Student: The binder covers a helix, nearby strands and a loop on the Darcynin homolog from Granulibacter bethesdensis.

The target is: MQRTYTVTIPSFEPALTVFMLVKTSPEWLGFPVERRFALLEEQFTPILRKHAAHVTLRFFDVEFYATRVTDLWMWDARDHHSYQLLVEDLRETAFWDRYFEIVEILPGVENAYARNYGRPAINA

The starting 90-residue minibinder is: GPISEEDREEALELIDELEEAANEALETGDFGDPPYKKIRDLITEIAEILRDHPRLEAIAYYILILLWMKKKYEEMPEKIAKLREEVESN

Structure prediction before any mutation:
């Protein structure tokens, strides 16, 4: 099977995008890099796989552009419930408020302003 | 359309319970289990009732986000009051 387009977005149409601003902890930074990726593979990635039909992640490194946070976890979710189910799994791991501090969680609806007025998306 | 009278009444009863549970957790300083699960389940049940009213459902889910953020627990009573006001108003 060949695709006729570049896939840069989730495989579903999300109703919700959630911006999680996070900051690495000293404990996380104290691990060797190989161990950091092993922990991601063991604890974080299985959760992403489990929820992949309903939630996708784009993982941004922002540490060179900010002092308050080091990473942005950008989640596209089918709906609020899908995001909740992901968070219920994720909050039970060391990635929630231990390896990474959860600084802010900001949900948004893409182009809701333009859509409410029946106008083209602002970035289109 | 507007919230049905039955759904409004049911949501308002759950919002009262949510307010009590949140205020108790704030007073004791304990948002661990079982207080966490009680508050979460109340929010989820309210959100299900409000599923056809996206703006109201969004407020309920934002209260859930506050529950996930220790630094924002004290914002919960104001947001719960906002949800009640909106449910009462349709």
């Amino acid at each position: 099977m060949q695709r006729t387009y570049t896939v840069t977005i989730p495989s579903f149409e999300p109703a919700l995008t959630v911006f999680m601003l996070v900051k690495t902890s000293p404990e996380w930074l104290g691990f060797p890099v190989e161990r950091r990726f092993a922990l991601l593979e063991e604890q974080f990635t299985p959760i992403l796989r489990k929820h992949a039909a309903h939630v996708t992640l784009r993982f941004f490194d922002v540490e060179f552009y900010a002092t308050r946070v080091t990473d942005l976890w950008m989640w596209d979710a089918r709906d609020h419930h899908s995001y909740q189910l992901l968070v219920e799994d994720l909050r039970e791991t060391a990635f929630w408020d231990r390896y990474f501090e959860i600084v802010e969680i900001l949900p948004g609806v893409e182009n809701a302003y333009a859509r409410n007025y029946g106008r083209p998306a602002i970035n289109a | 359309g507007p919230i049905s009278e039955e759904d409004r009444e049911e949501a308002l009863e759950l919002i009262d319970e949510l307010e009590e549970a949140a205020n108790e957790a704030l007073e004791t300083g304990d948002f661990g289990d079982p207080p966490y699960k009680k508050i979460r389940d109340l929010i989820t049940e309210i959100a299900e009732i409000l599923r056809d009213h996206p703006r109201l459902e969004a407020i309920a889910y934002y209260i859930l986000i506050l529950l996930w953020m220790k630094k924002k627990y004290e914002e919960m009573p104001e947001k719960i009051a906002k949800l009640r006001e909106e449910v009462e108003s349709n």

What does that surface offer?

Tutor: The target's helix presents H80, Y83, Q84, E88 and R91, and a strand presents E104, I105 and P107. The binder meets them mainly with its second and third helices and the residues just beyond. All structures and binding outcomes here are computed, not measured.

Student: Would T44V/M69Q/E88R tighten or loosen the grip on the target?

Tutor: Neither, the prediction suggests. Binder V44 lacks the hydroxyl that hydrogen bonded to target Q84. In the binder's loop, M69 lay against target E104 and I105, whereas Q69 hydrogen bonds to the I105 backbone. The binder's own residue 88 makes no lasting contact. The start remains the running best.

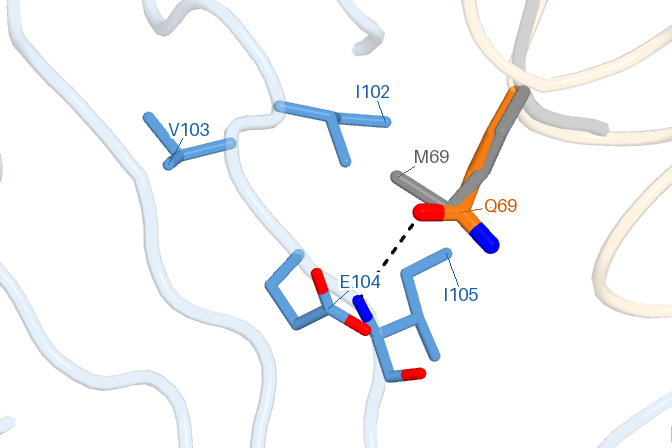
M69Q beside target I102 to I105, with the old side chain gray, the new one orange and target residues blue. Only one of the repeated predictions is pictured each time, with dashes for its possible hydrogen bonds; some don't hold up in repeat predictions, and the text doesn't count them.

Student: Does the Y36K/R40H/A58Q mutant hold on more tightly?

Tutor: Seemingly not; its predicted grip loosens greatly. Binder Y36 rested on target E88 and R91, hydrogen bonding to E88, while R40 formed a salt bridge with that glutamate and A58 grazed target H80. The mutant cannot be placed reliably, so blaming the lost E88 partners is an inference.

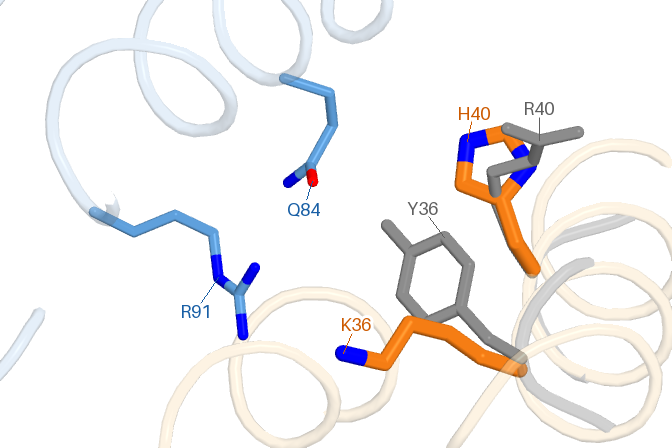
Y36K and R40H near target Q84 and R91, with the old binder laid onto the new pose.

Student: Would I43V/M69Q/E74P be a step backward?

Tutor: No, in the model it is more like standing still. Binder Q69 again trades packing on target E104 for a bond to the I105 backbone. Binder positions 43 and 74 stay out of the interface.

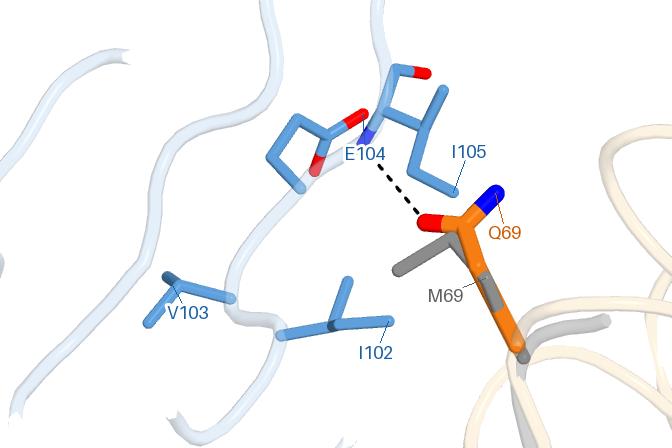
M69Q alongside target I102, V103, E104 and I105.

Student: Rank L64M/I65D/E74P against the running best: which binds more strongly?

Tutor: The running best is predicted to. Binder M64 leans on target Q84 as leucine did. D65 hydrogen bonds to target Y83 and still touches I105, but loses P107. Placing a charge against these nonpolar side chains may cost more than the bond repays.

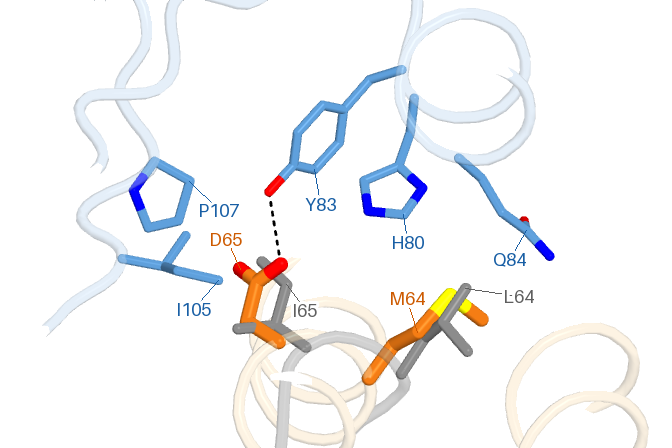
I65D and L64M among target H80, Y83, Q84, I105 and P107.

Student: Does I43L/Y61F/I65T damage binding?

Tutor: It does; predicted binding suffers badly. Binder F61 keeps target H80 and adds Q84, L43 makes no regular contact, and the smaller, polar T65 keeps target I105 but loses P107. That echoes I65D, though neither swap is isolated, and contacts gained elsewhere make so large a drop hard to explain.

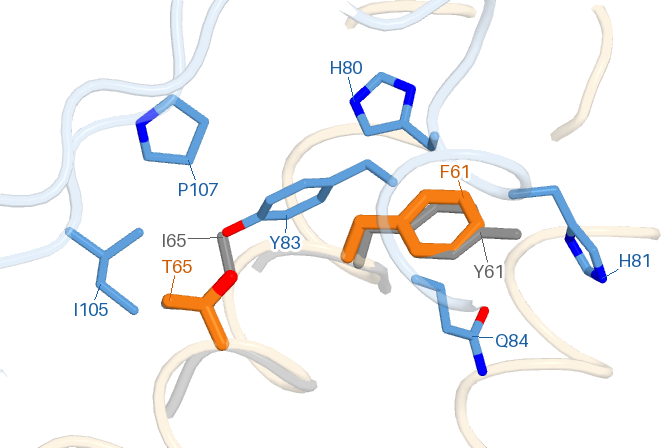
Y61F and I65T near target H80, Q84, I105 and P107.

Student: Would S4P/E10R/I63V bind any differently from the running best?

Tutor: No, essentially no difference is expected. None of these positions engages the target. Elsewhere, the binder gains contacts with target W96 and D97 and loses its hydrogen bond to Q84.

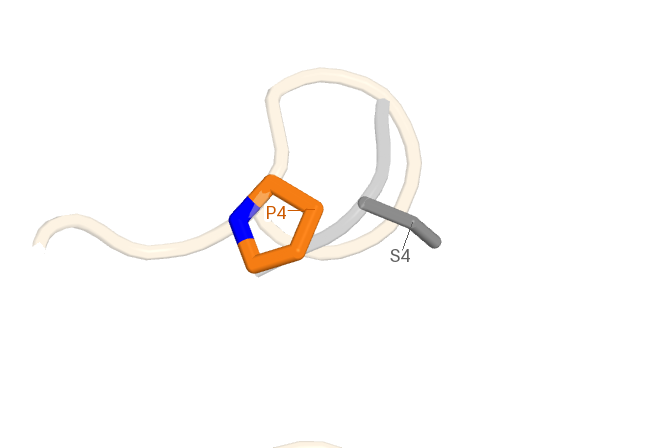
S4P, with no target residue close enough to draw.

Student: Would I43V/I65M/M69Q/E88R tighten or loosen the grip?

Tutor: Likely neither, as modelled. Binder M65, flexible and still nonpolar, keeps target P107 and exchanges I105 for Y83. Target I105 now meets binder W68, and its backbone bonds to Q69. Binder V43 and R88 find no steady partner.

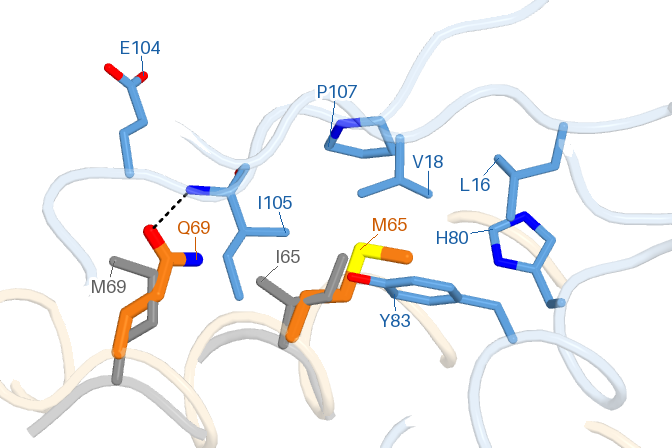
I65M and M69Q near target Y83, E104, I105 and P107.

Student: Does I43V/I63V/I65M/M69Q hold on more tightly?

Tutor: Seemingly yes, by prediction, and it becomes the running best. Binder M65, W68 and Q69 repeat those contacts, and K70 gains a salt bridge with target D97. Neither valine engages the target. This mutant differs from the previous one only in carrying I63V and lacking E88R. Since I63V brought no gain in other company, the benefit may depend on the combination.

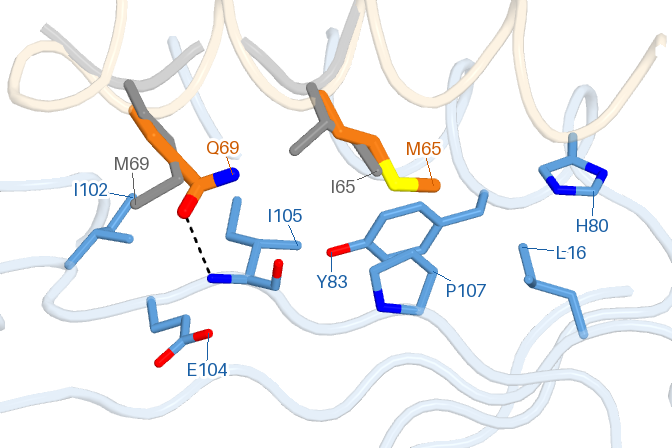
M69Q and I65M against target Y83, I102, E104, I105 and P107.

Student: Would D33E/A47G be a step backward?

Tutor: No, a predicted step forward, and both swaps are kept. One carbon longer than aspartate, binder E33 reaches target R91 for a salt bridge, though it also nears the like-charged E92. Binder Y61 picks up target H81. G47 has no direct partner, but an indirect contribution is possible.

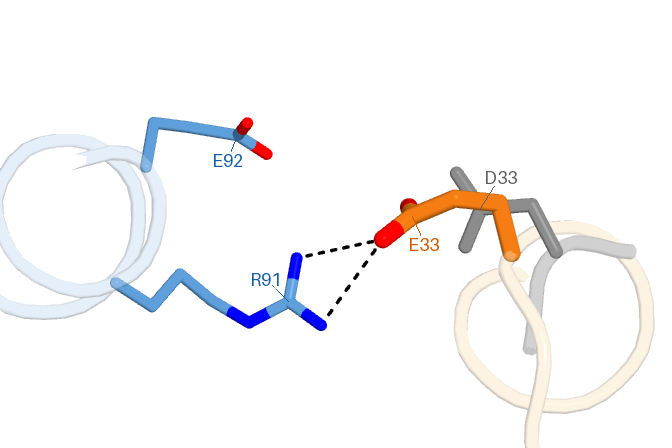
D33E beside target R91 and E92.

Student: Which binds more strongly, E57Q/A58N/M65I/Q69M or the running best?

Tutor: The running best, by a wide computed margin. Binder N58 gains a hydrogen bond to target H80, which position 57 still only brushes. The two reversions give up position 65's contact with target Y83 and the bond to the I105 backbone. The bridge to target D97 also goes, and these losses plausibly outweigh the gain.

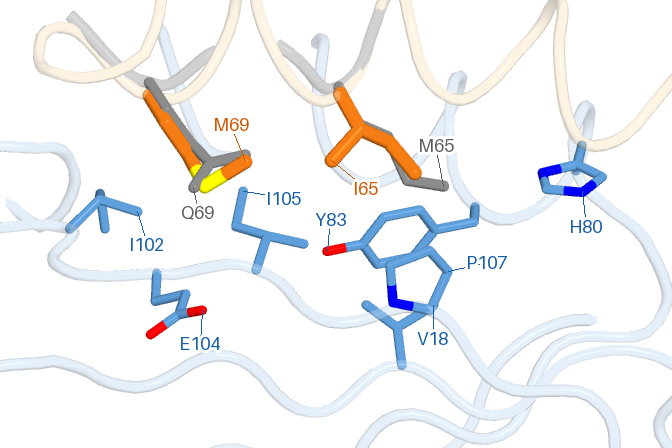
M65I and Q69M near target Y83, E104, I105 and P107.

Student: Assess whether R40K/K72N damages binding.

Tutor: It does; modelled binding suffers heavily. Binder K40 touches target E88 without arginine's salt bridge, N72 loses lysine's bridge to target E104, and binder K71 loses its bridge to target E101. Lysine keeps the charge at 40 but may lack the reach and forked tip this pairing needs. Either swap could drive the drop.

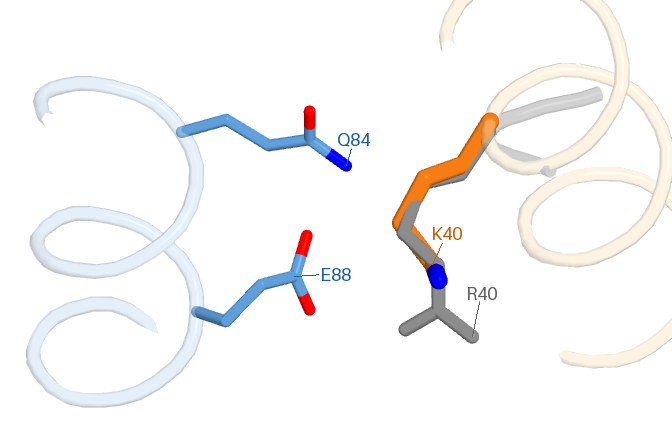
R40K beside target Q84 and E88.

Student: Would E33D/T44V/M65I/E85Q bind any differently?

Tutor: No, the prediction is essentially unchanged. The bridges to target R91 and E104 and the hydrogen bond to Q84 disappear, binder I65 returns to target I105 and P107, and binder Q85 stays clear. The contacts don't explain this tolerance, but neither E33 nor M65 looks indispensable.

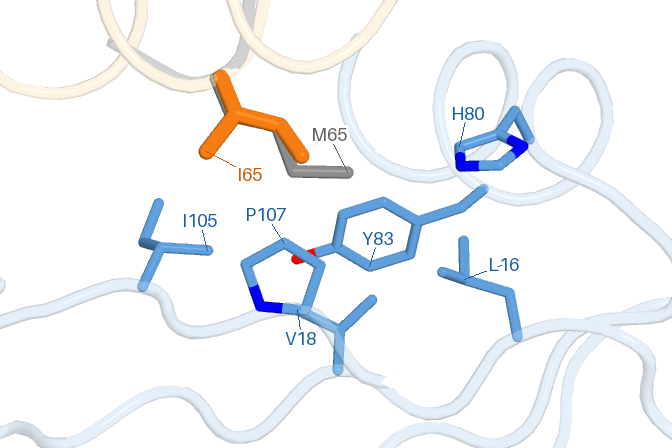
M65I among target L16, V18, Y83, I105 and P107.

Student: Would T44V/I59T tighten or loosen the grip?

Tutor: Neither is expected. Binder V44 replaces the hydrogen bond to target Q84 with packing, and position 59 remains off the interface. The bridges to target D97 and E101 vanish, while binder E57 settles against target H80.

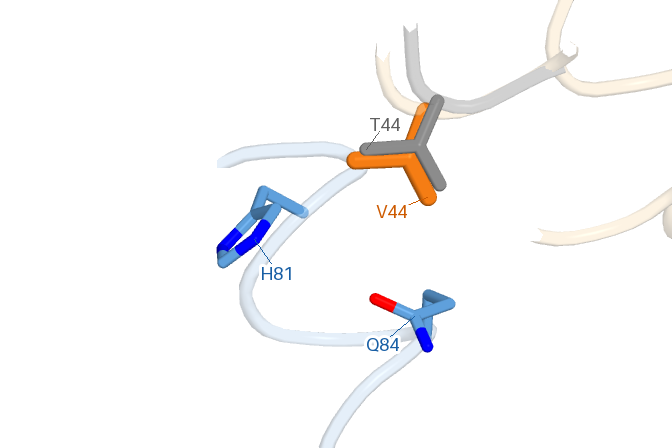
T44V beside target H81 and Q84.

Student: Does I59T/E85Q hold on more tightly?

Tutor: Seemingly not; its computed grip loosens. Neither position contacts the target steadily, yet binder Y61 leaves target H81 and K70 loses target D97. Each swap was tolerated in another mutant, so the cause is unclear and probably indirect.

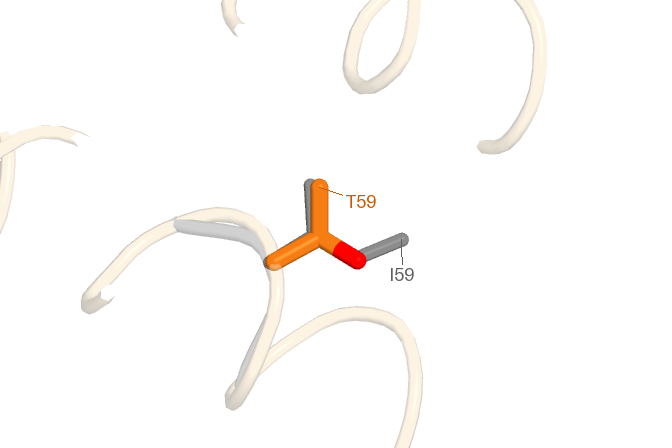
I59T, with no target residue near enough to show.

Student: Would A25S/E48Y/E78A be a step backward?

Tutor: No, predicted binding stands still. All three positions lack stable target contacts before and after. Binder K70's bridge to target D97 drops out again, suggesting it is dispensable.

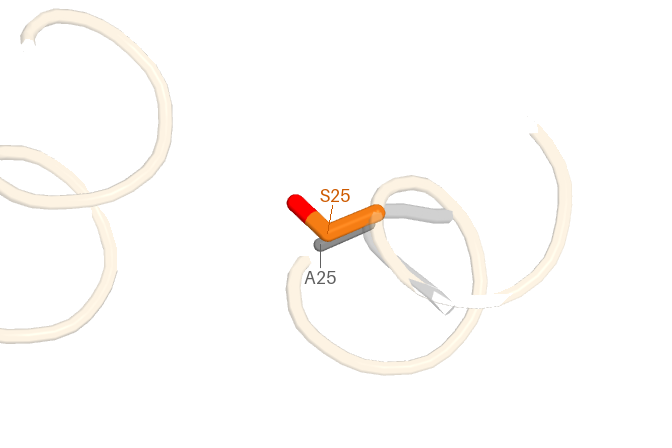
A25S, with no target residue within drawing range.

Student: Rank A25S/T44V/E74P against the running best.

Tutor: The mutant appears slightly stronger in the prediction, and it becomes the running best. Binder V44 rests against target Q84 instead of hydrogen bonding, S25 and P74 make no lasting contact, and the bridge to target E101 is lost. Nothing there clearly explains the small gain.

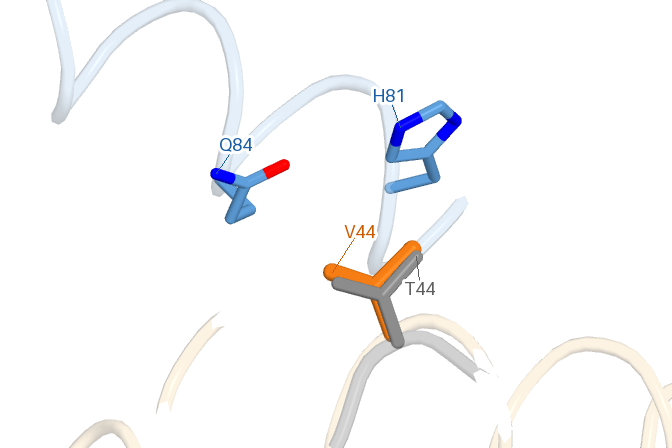
T44V next to target H81 and Q84.

Student: Does E33D/G47A/Q69M damage binding?

Tutor: It does; predicted binding falls sharply. Binder D33 loses target R91, M69 cannot make glutamine's bond to the target I105 backbone, and A47 stays out of contact. New hydrogen bonds from binder Y36 and Y61 don't rescue it. E33D was tolerated earlier, whereas both mutants with Q69M fare far worse, which points toward position 69 without isolating it.

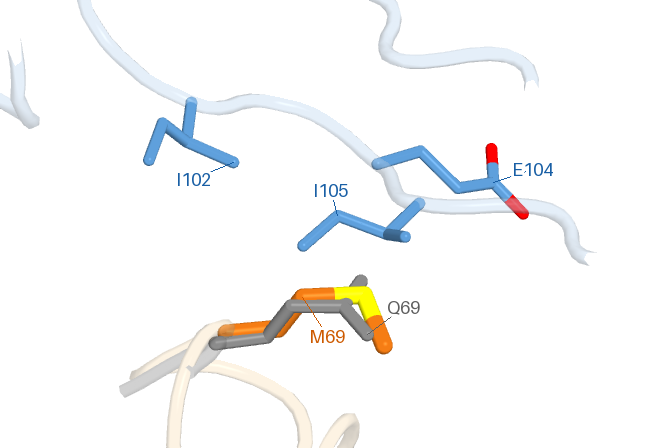
Q69M beside target I102, E104 and I105.

Student: Which design is best overall?

Tutor: The one carrying A25S/D33E/I43V/T44V/A47G/I63V/I65M/M69Q/E74P. It is predicted to bind far better than the start, with a confidently modelled interface.

Its sequence is: GPISEEDREEALELIDELEEAANESLETGDFGEPPYKKIRDLVVEIGEILRDHPRLEAIAYYVLMLLWQKKKYPEMPEKIAKLREEVESN

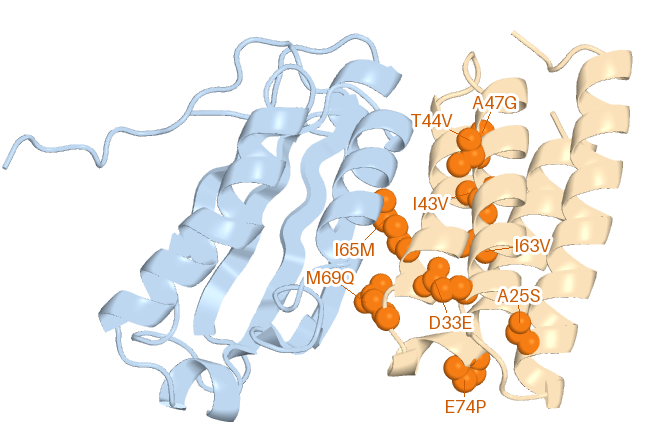
The final complex, with the target pale blue, the binder pale orange and side chains that differ from the start as orange spheres.

Student: So what does this target want from a binder?

Tutor: The predictions favor a nonpolar center. Binder W68 spans target Y83, Q84, V87, W96 and I105, although it is never swapped to test its worth. Binder Y61 covers target H80 and H81, L64 meets Q84, and Y62 and a methionine or isoleucine at 65 cover P107.

Around that center, they favor binder Y36 and R40 at target E88, and a glutamine at 69 bonding to the target's I105 backbone, though that swap comes with a gain only in combination. Binder E33 and K72 complement target R91 and E104, but those bridges can be spared, and position 44 accepts threonine or valine.

They disfavor mutants that put a small polar or charged residue at binder 65, disturb the partners of target E88, or return binder Q69 to methionine. Each of those warnings rests on swaps made together.